The target was a minor tail protein from an unclassified Weaselvirus, possibly just one domain of it: MSNLLDELAALAEEAKKVSEAEEGVAWDLERVGGYHSAYADSFSDTILALTLWQVPVASLVAVYSSPENESKIDQFLDESEDYTISYTDGYKAGIQAVLKVLKEKA

The starting antibody Fv, with heavy and light chains each numbered sequentially, was: VH: EVKLEESGGGLVQPGGSMKLSCVASGFNSDIDVDNWVRQSPEKGLEWVAEILNPSNNEGTHYAESVKGRFTISRDDSKSSVYLQMNNLRPEDTGIYYCTRQVSINKEYWGQGTLVTVSA VL: DIVLTQSPASLAVSLGQRATISCRASESKSEYGLYFMNWFQQKPGQPPKLLIYSASKRASGVPARFSGSGSGTDFSLNIHPMEEDDIAMYFCQQTNYDTSTFGGGTKLEIK

Here is the predicted structure of the unmutated complex.
């Protein structure tokens, strides 16, 4: 568990640095994020589920592997004026990268 | 339609017991976390108890002020979450909310049920 | 337990201006580079509504004029531009897997 969480955190931090370099820091505070910030969010949201909610890794693998999860992410764009297609694409890409890491540690 | 509906509140004497119920309708999630949170004019918002997803062995946690007196439980066959409150004190008075977080960024709250513990 | 101190207790802001609400924690808690600090909005007669989680992330359906920031023991909620719909009580909350505490609240009004 701790090695998994450390790896996810390192990947989230790396993605956040890319976001700051390419998308700017100011929008992190008062603006809608873009592709790279969404990628980072997918990793940190996974850390929250594993730590705060103590979700089993296998349960996350099942959810992240399901077609319904992609539909739920697409629904973000339809329900929120502040999320862009770019953000949605970044979050999906991040979930797939997270899923790969989760499967390696399951 | 997704909603949470609390019931079971009312007037009770100090030292008494009461069981709150929360019916969760319209939810379709295997990963969620349920909480009870209370609110009073004197103490503001105060977290009371949590119960983790059934897939997570239904772990439970309690605020220090209620440990040993309150028990949270969940019955998925009845789509319900419960809070058993024993040895009630006047400071337990407040509006009790049932909450369910169905994703890290989405949390639902009921309208609350009033519990009055009068001396 | 972590004690959260919100300031100010009451704040009046003109429409279109910036409202800033502070939350100070009695000790710093972070895990894996994340601060588990949330912000809630509560309008009269309604239950609280989640606005910000993980210090800076907006909950589903929350407009971009709400933003959160902070680290260590000092956290803030920003509302810019201020709108009439934002008149409410605001609460910070610190969580971990087995405990949670709320701040005392801040009343936000139109000046």
């Amino acid at each position: 568990m701790s090695n998994l969480l450390d790896e996810l955190a390192a990947l989230a931090e790396e993605a956040k640095k890319v976001s700051e370099a390419e998308e700017g820091v100011a929008w992190d505070l008062e603006r809608v994020g873009g592709y790279h910030s969404a990628y980072a969010d997918s990793f940190s949201d996974t850390i929250l589920a594993l730590t705060l909610w103590q979700v089993p890794v296998a349960s996350l693998v099942a959810v992240y592997s399901s077609p319904e999860n992609e539909s739920k992410i697409d629904q973000f764009l339809d329900e929120s004026e502040d999320y862009t297609i770019s953000y949605t694409d970044g979050y999906k890409a991040g979930i797939q990268a997270v899923l790969k890491v989760l499967k390696e540690k399951a | 339609e997704v909603k949470l509906e609390e019931s079971g509140g009312g007037l009770v004497q100090p030292g008494g017991s009461m069981k709150l119920s929360c019916v969760a309708s319209g939810f379709n999630s295997d990963i969620d976390v349920d909480n009870w949170v209370r609110q009073s004019p004197e103490k503001g918002l105060e977290w009371v108890a949590e119960i983790l997803n059934p897939s997570n062995n239904e772990g439970t946690h309690y605020a220090e002020s209620v440990k040993g007196r309150f028990t949270i439980s969940r019955d998925d066959s009845k789509s319900s979450v419960y809070l058993q409150m024993n040895n009630l004190r006047p400071e337990d008075t407040g509006i009790y909310y049932c909450t369910r977080q169905v994703s890290i960024n989405k949390e639902y709250w009921g309208q609350g049920t009033l519990v009055t513990v009068s001396a | 337990d972590i004690v959260l101190t919100q300031s100010p207790a009451s704040l009046a802001v003109s429409l279109g201006q910036r409202a800033t609400i502070s939350c100070r924690a009695s000790e710093s808690k972070s895990e894996y580079g994340l601060y588990f600090m949330n912000w809630f909005q509560q309008k009269p007669g309604q239950p609280p509504k989640l606005l910000i989680y993980s210090a800076s992330k907006r909950a589903s359906g929350v407009p971009a004029r709400f933003s959160g920031s902070g680290s260590g023991t000092d956290f803030s909620l920003n509302i810019h531009p201020m709108e009439e719909d934002d008149i409410a009580m605001y609460f910070c909350q610190q969580t971990n897997y087995d405990t949670s505490t709320f701040g005392g609240g801040t009343k936000l009004e139109i000046k």

All structures and effects on binding described here were computed, and none was measured.

The first mutant carried heavy V33->I, at a CDR-H1 valine that rested against target W53. The prediction was an impaired binder. Isoleucine still touched W53, while light K57 lost its hydrogen bond to target S44. The extra methyl group found no new partner and may have nudged the fit elsewhere.

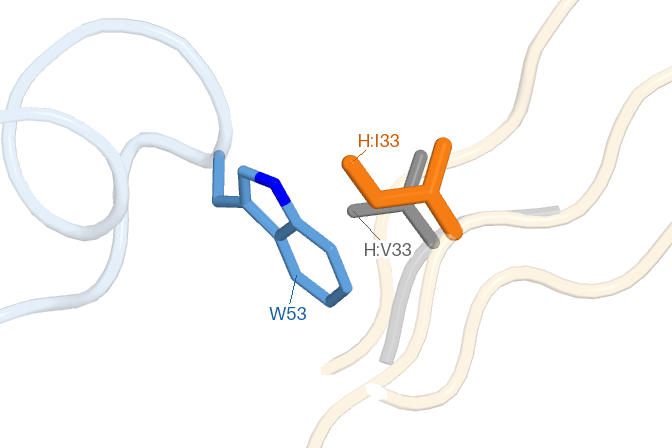
Heavy V33->I beside target W53, with the old side chain in gray, the new one in orange and target residues in blue. Each close-up shows one of several predicted models, with close polar atoms joined by dashes; the text goes by what most predictions agree on, which may be fewer bonds.

Light L34->W and light Y53->R were tried together. L34, in CDR-L1, lay against target S44, I47 and L48, while the framework residue Y53 contacted L48 and hydrogen-bonded to D45. Predicted affinity was far lower than that of the template, the best design so far. No reliable binding arrangement emerged. Tryptophan may have crowded the target helix, or arginine may have been a poor cover for L48; the pair could not separate these explanations.

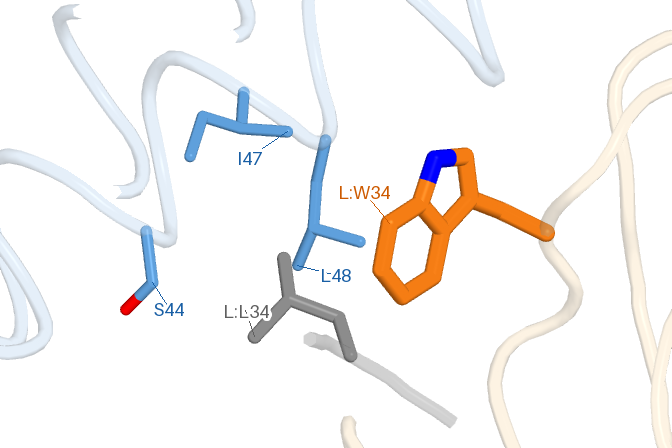
Light L34->W overlaid on the template's pose, with target S44, I47 and L48.

Light L34->P changed the same leucine alone, again at its contact with target S44, I47 and L48. This mutant was predicted to lose much of its affinity, and it could not be placed on the target with confidence. Proline has less reach than leucine and restricts the backbone, so it probably gave up hydrophobic contact and may have bent the loop.

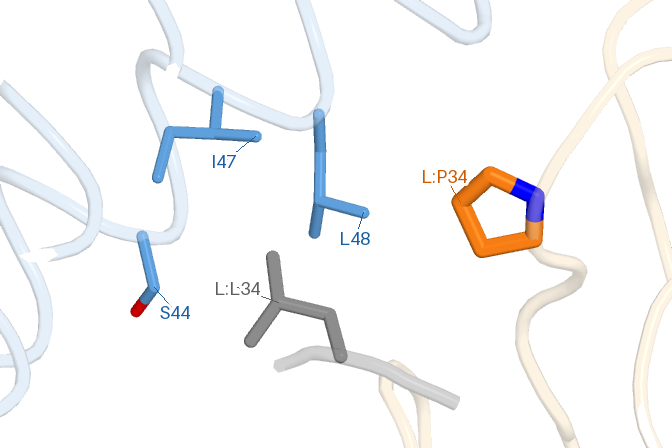
Light L34->P overlaid on the template's pose, with target S44, I47 and L48.

Light Y32->E replaced a CDR-L1 tyrosine that spread across target L5, D6, A9, I47 and T51. The expected effect on affinity was strongly detrimental. The complex had no dependable geometry. A negative charge was probably unwelcome on a largely nonpolar patch bordered by the acidic D6.

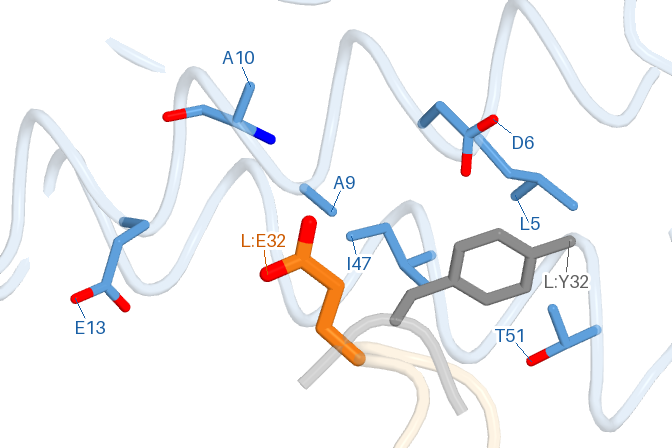
Light Y32->E overlaid on the template's pose, with target residues including L5, D6, A9, I47 and T51.

The next mutant combined light Y53->K with light S54->P. Y53 engaged target D45 and L48, and S54, in CDR-L2, only grazed L48. The pair left the modelled hold on the target much looser, with no trustworthy placement of the binder. Losing the aromatic ring could have been responsible, as could a backbone strained by proline.

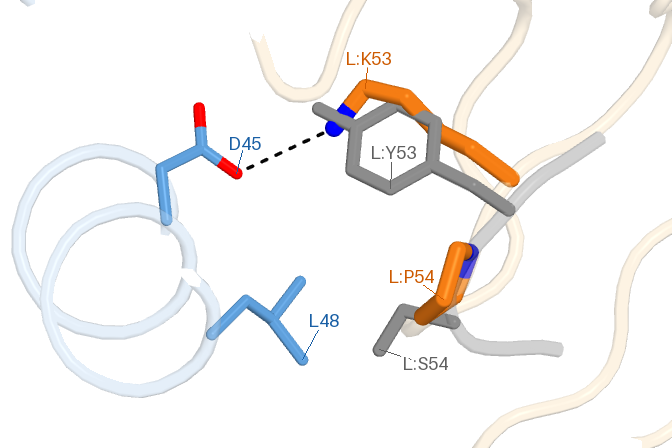
Light Y53->K and light S54->P, with target D45 and L48.

Heavy I31->T altered a CDR-H1 residue nestled against target W53, V55 and V63. The computed verdict was a poorer binder. Threonine merely brushed V55 and S59. Heavy K106 and light S60 gained contact with target F76, and S60 hydrogen-bonded to E79, but these gains apparently did not make up for a smaller, more polar side chain in a hydrophobic cluster.

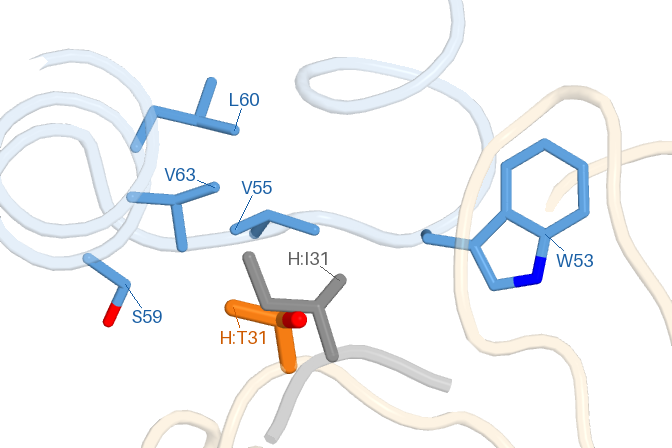
Heavy I31->T, with target W53, V55, S59, L60 and V63.

Light K57->H edited a CDR-L2 lysine that touched target D41, hydrogen-bonded to S44 and formed a salt bridge with D45. Predicted affinity was similar to the template's, and the edit was not kept. Histidine made only glancing contact with target K16 and D41. New hydrogen bonds, from light Y53 to D41 and from the heavy I104 backbone to D45, may have offset the lost salt bridge.

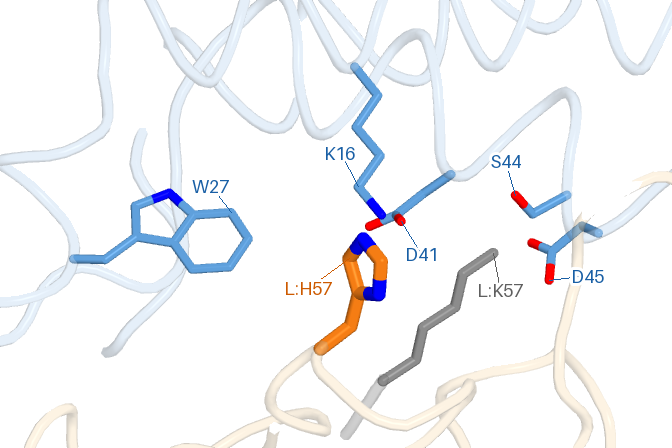
Light K57->H, with target K16, W27, D41, S44 and D45.

Heavy I31->M was paired with heavy L52->E. The isoleucine contacted target W53, V55 and V63, and the CDR-H2 leucine contacted W53 and Q54. The mutant lost affinity in the prediction. Methionine kept V55 and V63 but not W53, and glutamate found no consistent partner. Both edits withdrew nonpolar contact from the tryptophan, a plausible cause that could not be assigned to either alone.

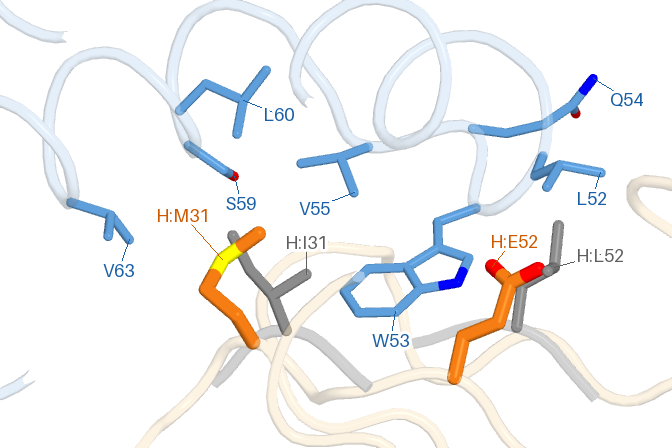
Heavy I31->M and heavy L52->E, with target residues including W53, Q54, V55 and V63.

Light T95->L changed a CDR-L3 threonine that scarcely reached target L52. The predicted effect was beneficial, and this mutant became the template. Leucine made a proper contact with target L52, although heavy L52 slipped away from target W53. The longer, nonpolar side chain probably filled space that threonine had left open.

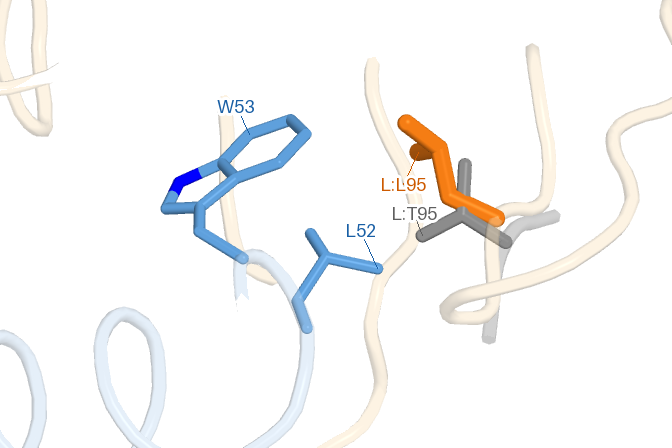
Light T95->L, with target L52 and W53.

On that background, light Y32->L was combined with light K57->Y. In the new template, Y32 lay on target L5, D6, I47 and T51, while K57 formed salt bridges with D41 and D45 and a hydrogen bond to S44. The modelled hold stayed about as it was, and neither edit was kept. Leucine contacted L5, A9 and I47, whereas tyrosine only skimmed target K16 and E20. The binder shifted, with heavy N28 reaching target K72 and Q75 as heavy K106 lost its salt bridge to E79, so gains and losses may have balanced.

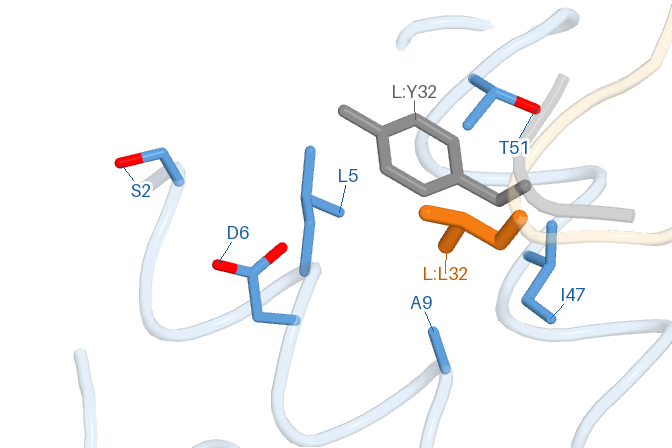
Light Y32->L, with target residues including L5, D6, A9, I47 and T51.

Heavy I31->T returned alongside light N96->F. Here I31 rested on target W53, and N96, in CDR-L3, was at the fringe of target L52. The result was a weaker predicted binder. Threonine kept the W53 contact, the bulky phenylalanine came no closer to engaging L52, and light Y53 lost its hydrogen bond to target D45 and its packing on L48. The threonine edit had already been unfavorable alone, so the effect of phenylalanine remained unclear.

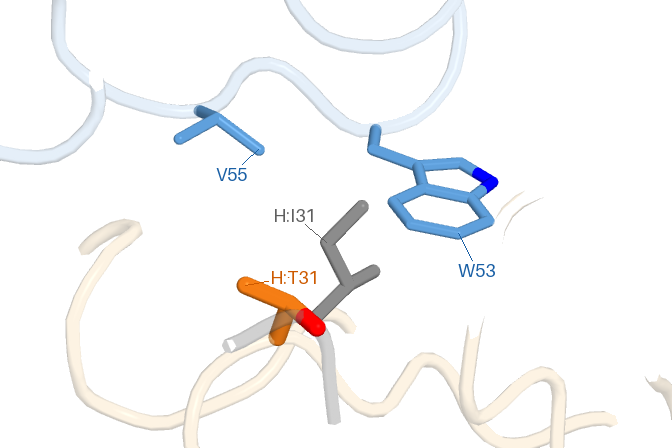
Heavy I31->T, with target W53 and V55.

Light L95->T, a reversion, came with light N96->S. L95 sat against target L52, which N96 hardly touched. Computed affinity was lower than the template's. Both new side chains made only marginal contact with L52, and heavy N105 lost contact with target F76. This agreed with the earlier benefit of leucine at position 95, though the serine may also have contributed.

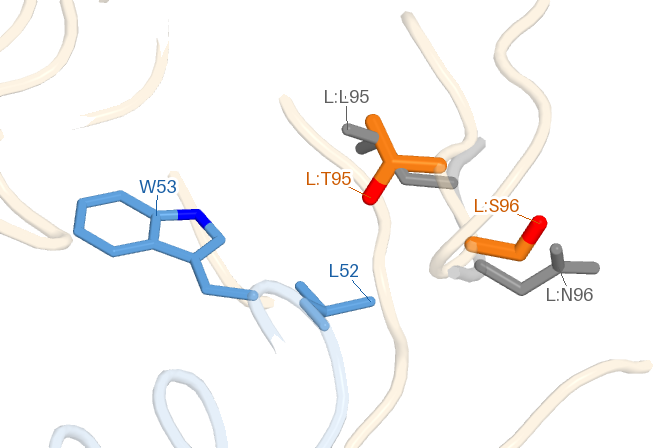
Light L95->T and light N96->S, with target L52 and W53.

Heavy Q101->E and light Y97->P were introduced together. Q101, in CDR-H3, leaned on target W53, and Y97, in CDR-L3, on target Q54. The mutant was predicted to lose affinity. Glutamate stayed on W53, while proline only brushed target T51, L52 and Q54. The binder moved, and light Y53 again lost its bond to D45 and its packing on L48. A charge beside the tryptophan might have been costly, but the altered light-chain loop was also a candidate.

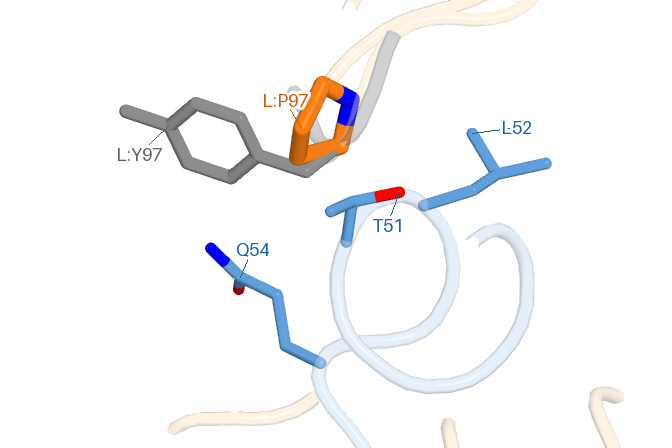
Light Y97->P, with target T51, L52 and Q54.

Light Y32->H revisited the tyrosine covering target L5, D6, I47 and T51. Little effect on affinity was expected from the model, and the template stayed. Histidine retained only L5, while neighboring light E31 picked up T51. Together with the leucine and glutamate mutants, this suggested that the site accepted various mostly uncharged side chains but not an acidic one.

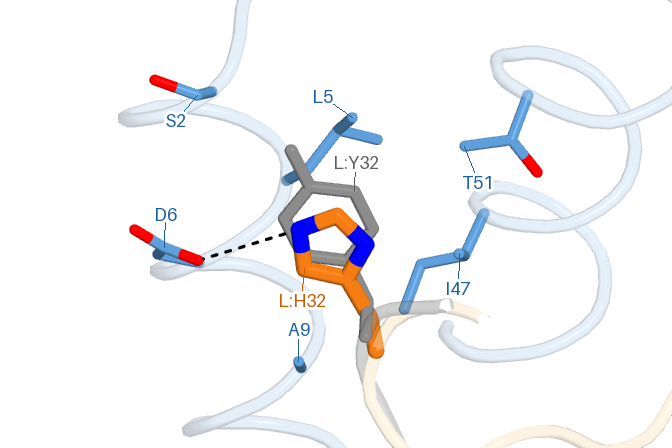
Light Y32->H, with target residues including L5, D6, I47 and T51.

Heavy N105->G removed a CDR-H3 side chain that lay against target F76. It left the predicted hold essentially unchanged and was not carried forward. Glycine had little contact with F76, but light S60 now reached that ring and heavy L52 regained target W53. These contacts may have compensated for the missing asparagine.

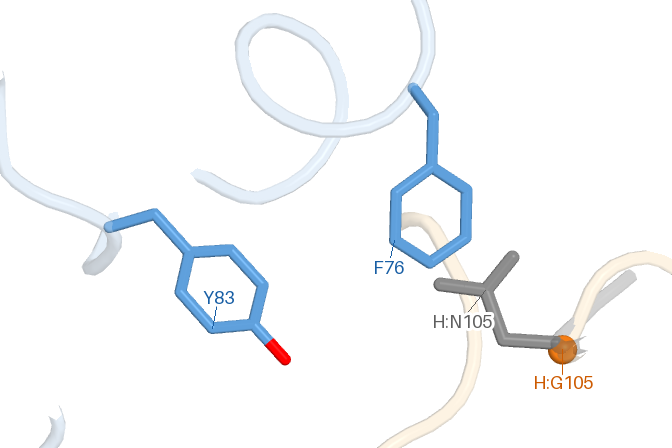
Heavy N105->G, with target F76 and Y83.

Light K57->R was tried with light Y97->P. The lysine paired with target D41 and D45 and hydrogen-bonded to S44, while the tyrosine touched target Q54. The prediction was an improved binder, which became the template with both edits. Arginine kept both salt bridges and added hydrogen bonds to target Y83 and Y87, while proline just grazed target L52. Light G33, S67 and S69 also gained contacts with target K16, E30 and L29, respectively. Arginine's broad guanidinium group can serve several partners at once, which offered a likely explanation, but neither edit was tested alone.

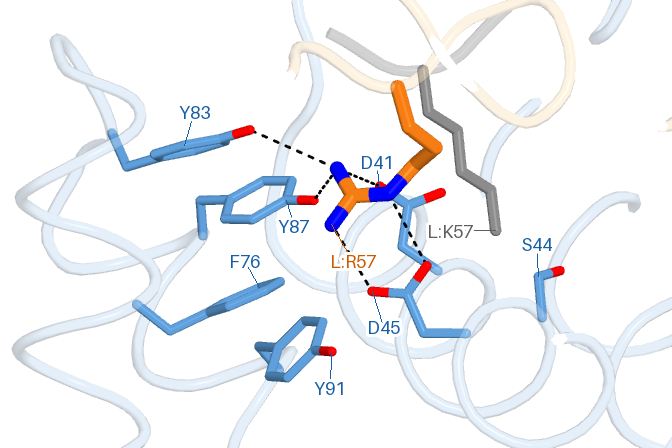
Light K57->R, with target residues including D41, S44, D45, Y83 and Y87.

Light S54->R lengthened the serine at the edge of target L48. Predicted affinity fell, and the edit was dropped. Arginine formed salt bridges with target D41 and D45 and lay against S44 and L48, yet the hydrogen bonds from light G33, S67 and G70 to target K16, E30 and D28 disappeared. Light R57 already served the two aspartates, so another arginine may have added little while disturbing the wider fit.

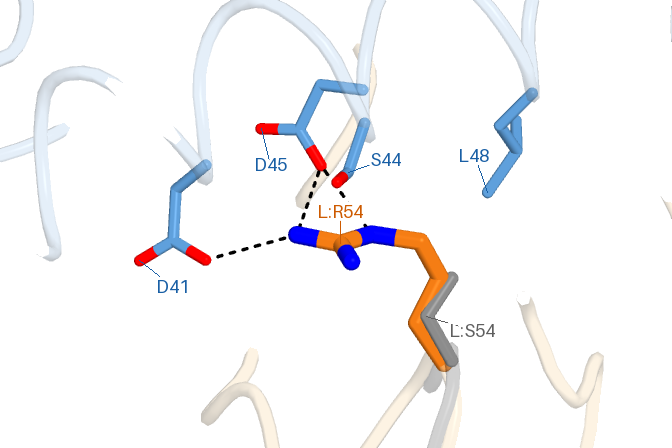
Light S54->R, with target D41, S44, D45 and L48.

The best design overall carried light K57->R, T95->L and Y97->P, with the heavy chain unchanged. It was predicted to bind far better than the start, through a confidently modelled interface. Its sequence was: VH: EVKLEESGGGLVQPGGSMKLSCVASGFNSDIDVDNWVRQSPEKGLEWVAEILNPSNNEGTHYAESVKGRFTISRDDSKSSVYLQMNNLRPEDTGIYYCTRQVSINKEYWGQGTLVTVSA VL: DIVLTQSPASLAVSLGQRATISCRASESKSEYGLYFMNWFQQKPGQPPKLLIYSASRRASGVPARFSGSGSGTDFSLNIHPMEEDDIAMYFCQQLNPDTSTFGGGTKLEIK

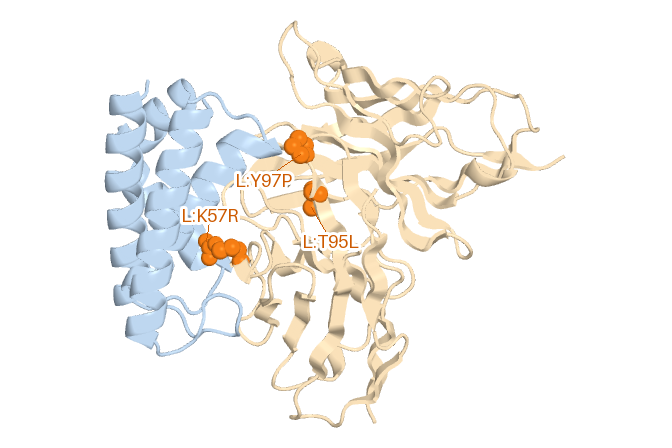
The final complex, with the target in pale blue, the binder in pale orange and the side chains that differ from the start as orange spheres.

The predictions favored nonpolar cover along the target helix from S44 to W53. Light L34 lay on S44 and I47, light F36 on L48 and L52, and light Y53 on L48 while bonding to D45. Leucine at light 95, against target L52, was the only edit shown to help by itself. Around target W53 and V55, the preferred residues remained heavy I31, V33 and Q101, with heavy L52 on neighboring Q54.

At target D41 and D45, the best design used arginine at light 57, which also reached Y83 and Y87, although uncharged replacements for the original lysine had been tolerated. Light 32 accepted tyrosine, histidine or, in a paired mutant, leucine. Heavy N105 and light Y97 appeared dispensable, and polar contacts with target D28, E30 and E79 lined the rim.

The predictions argued against glutamate at light 32, proline at light 34, threonine at heavy 31, isoleucine at heavy 33 and a second arginine at light 54. Basic replacements for light Y53 were also suspect, though they were only tried in pairs. New salt bridges did not raise predicted affinity when they came at the expense of contacts elsewhere.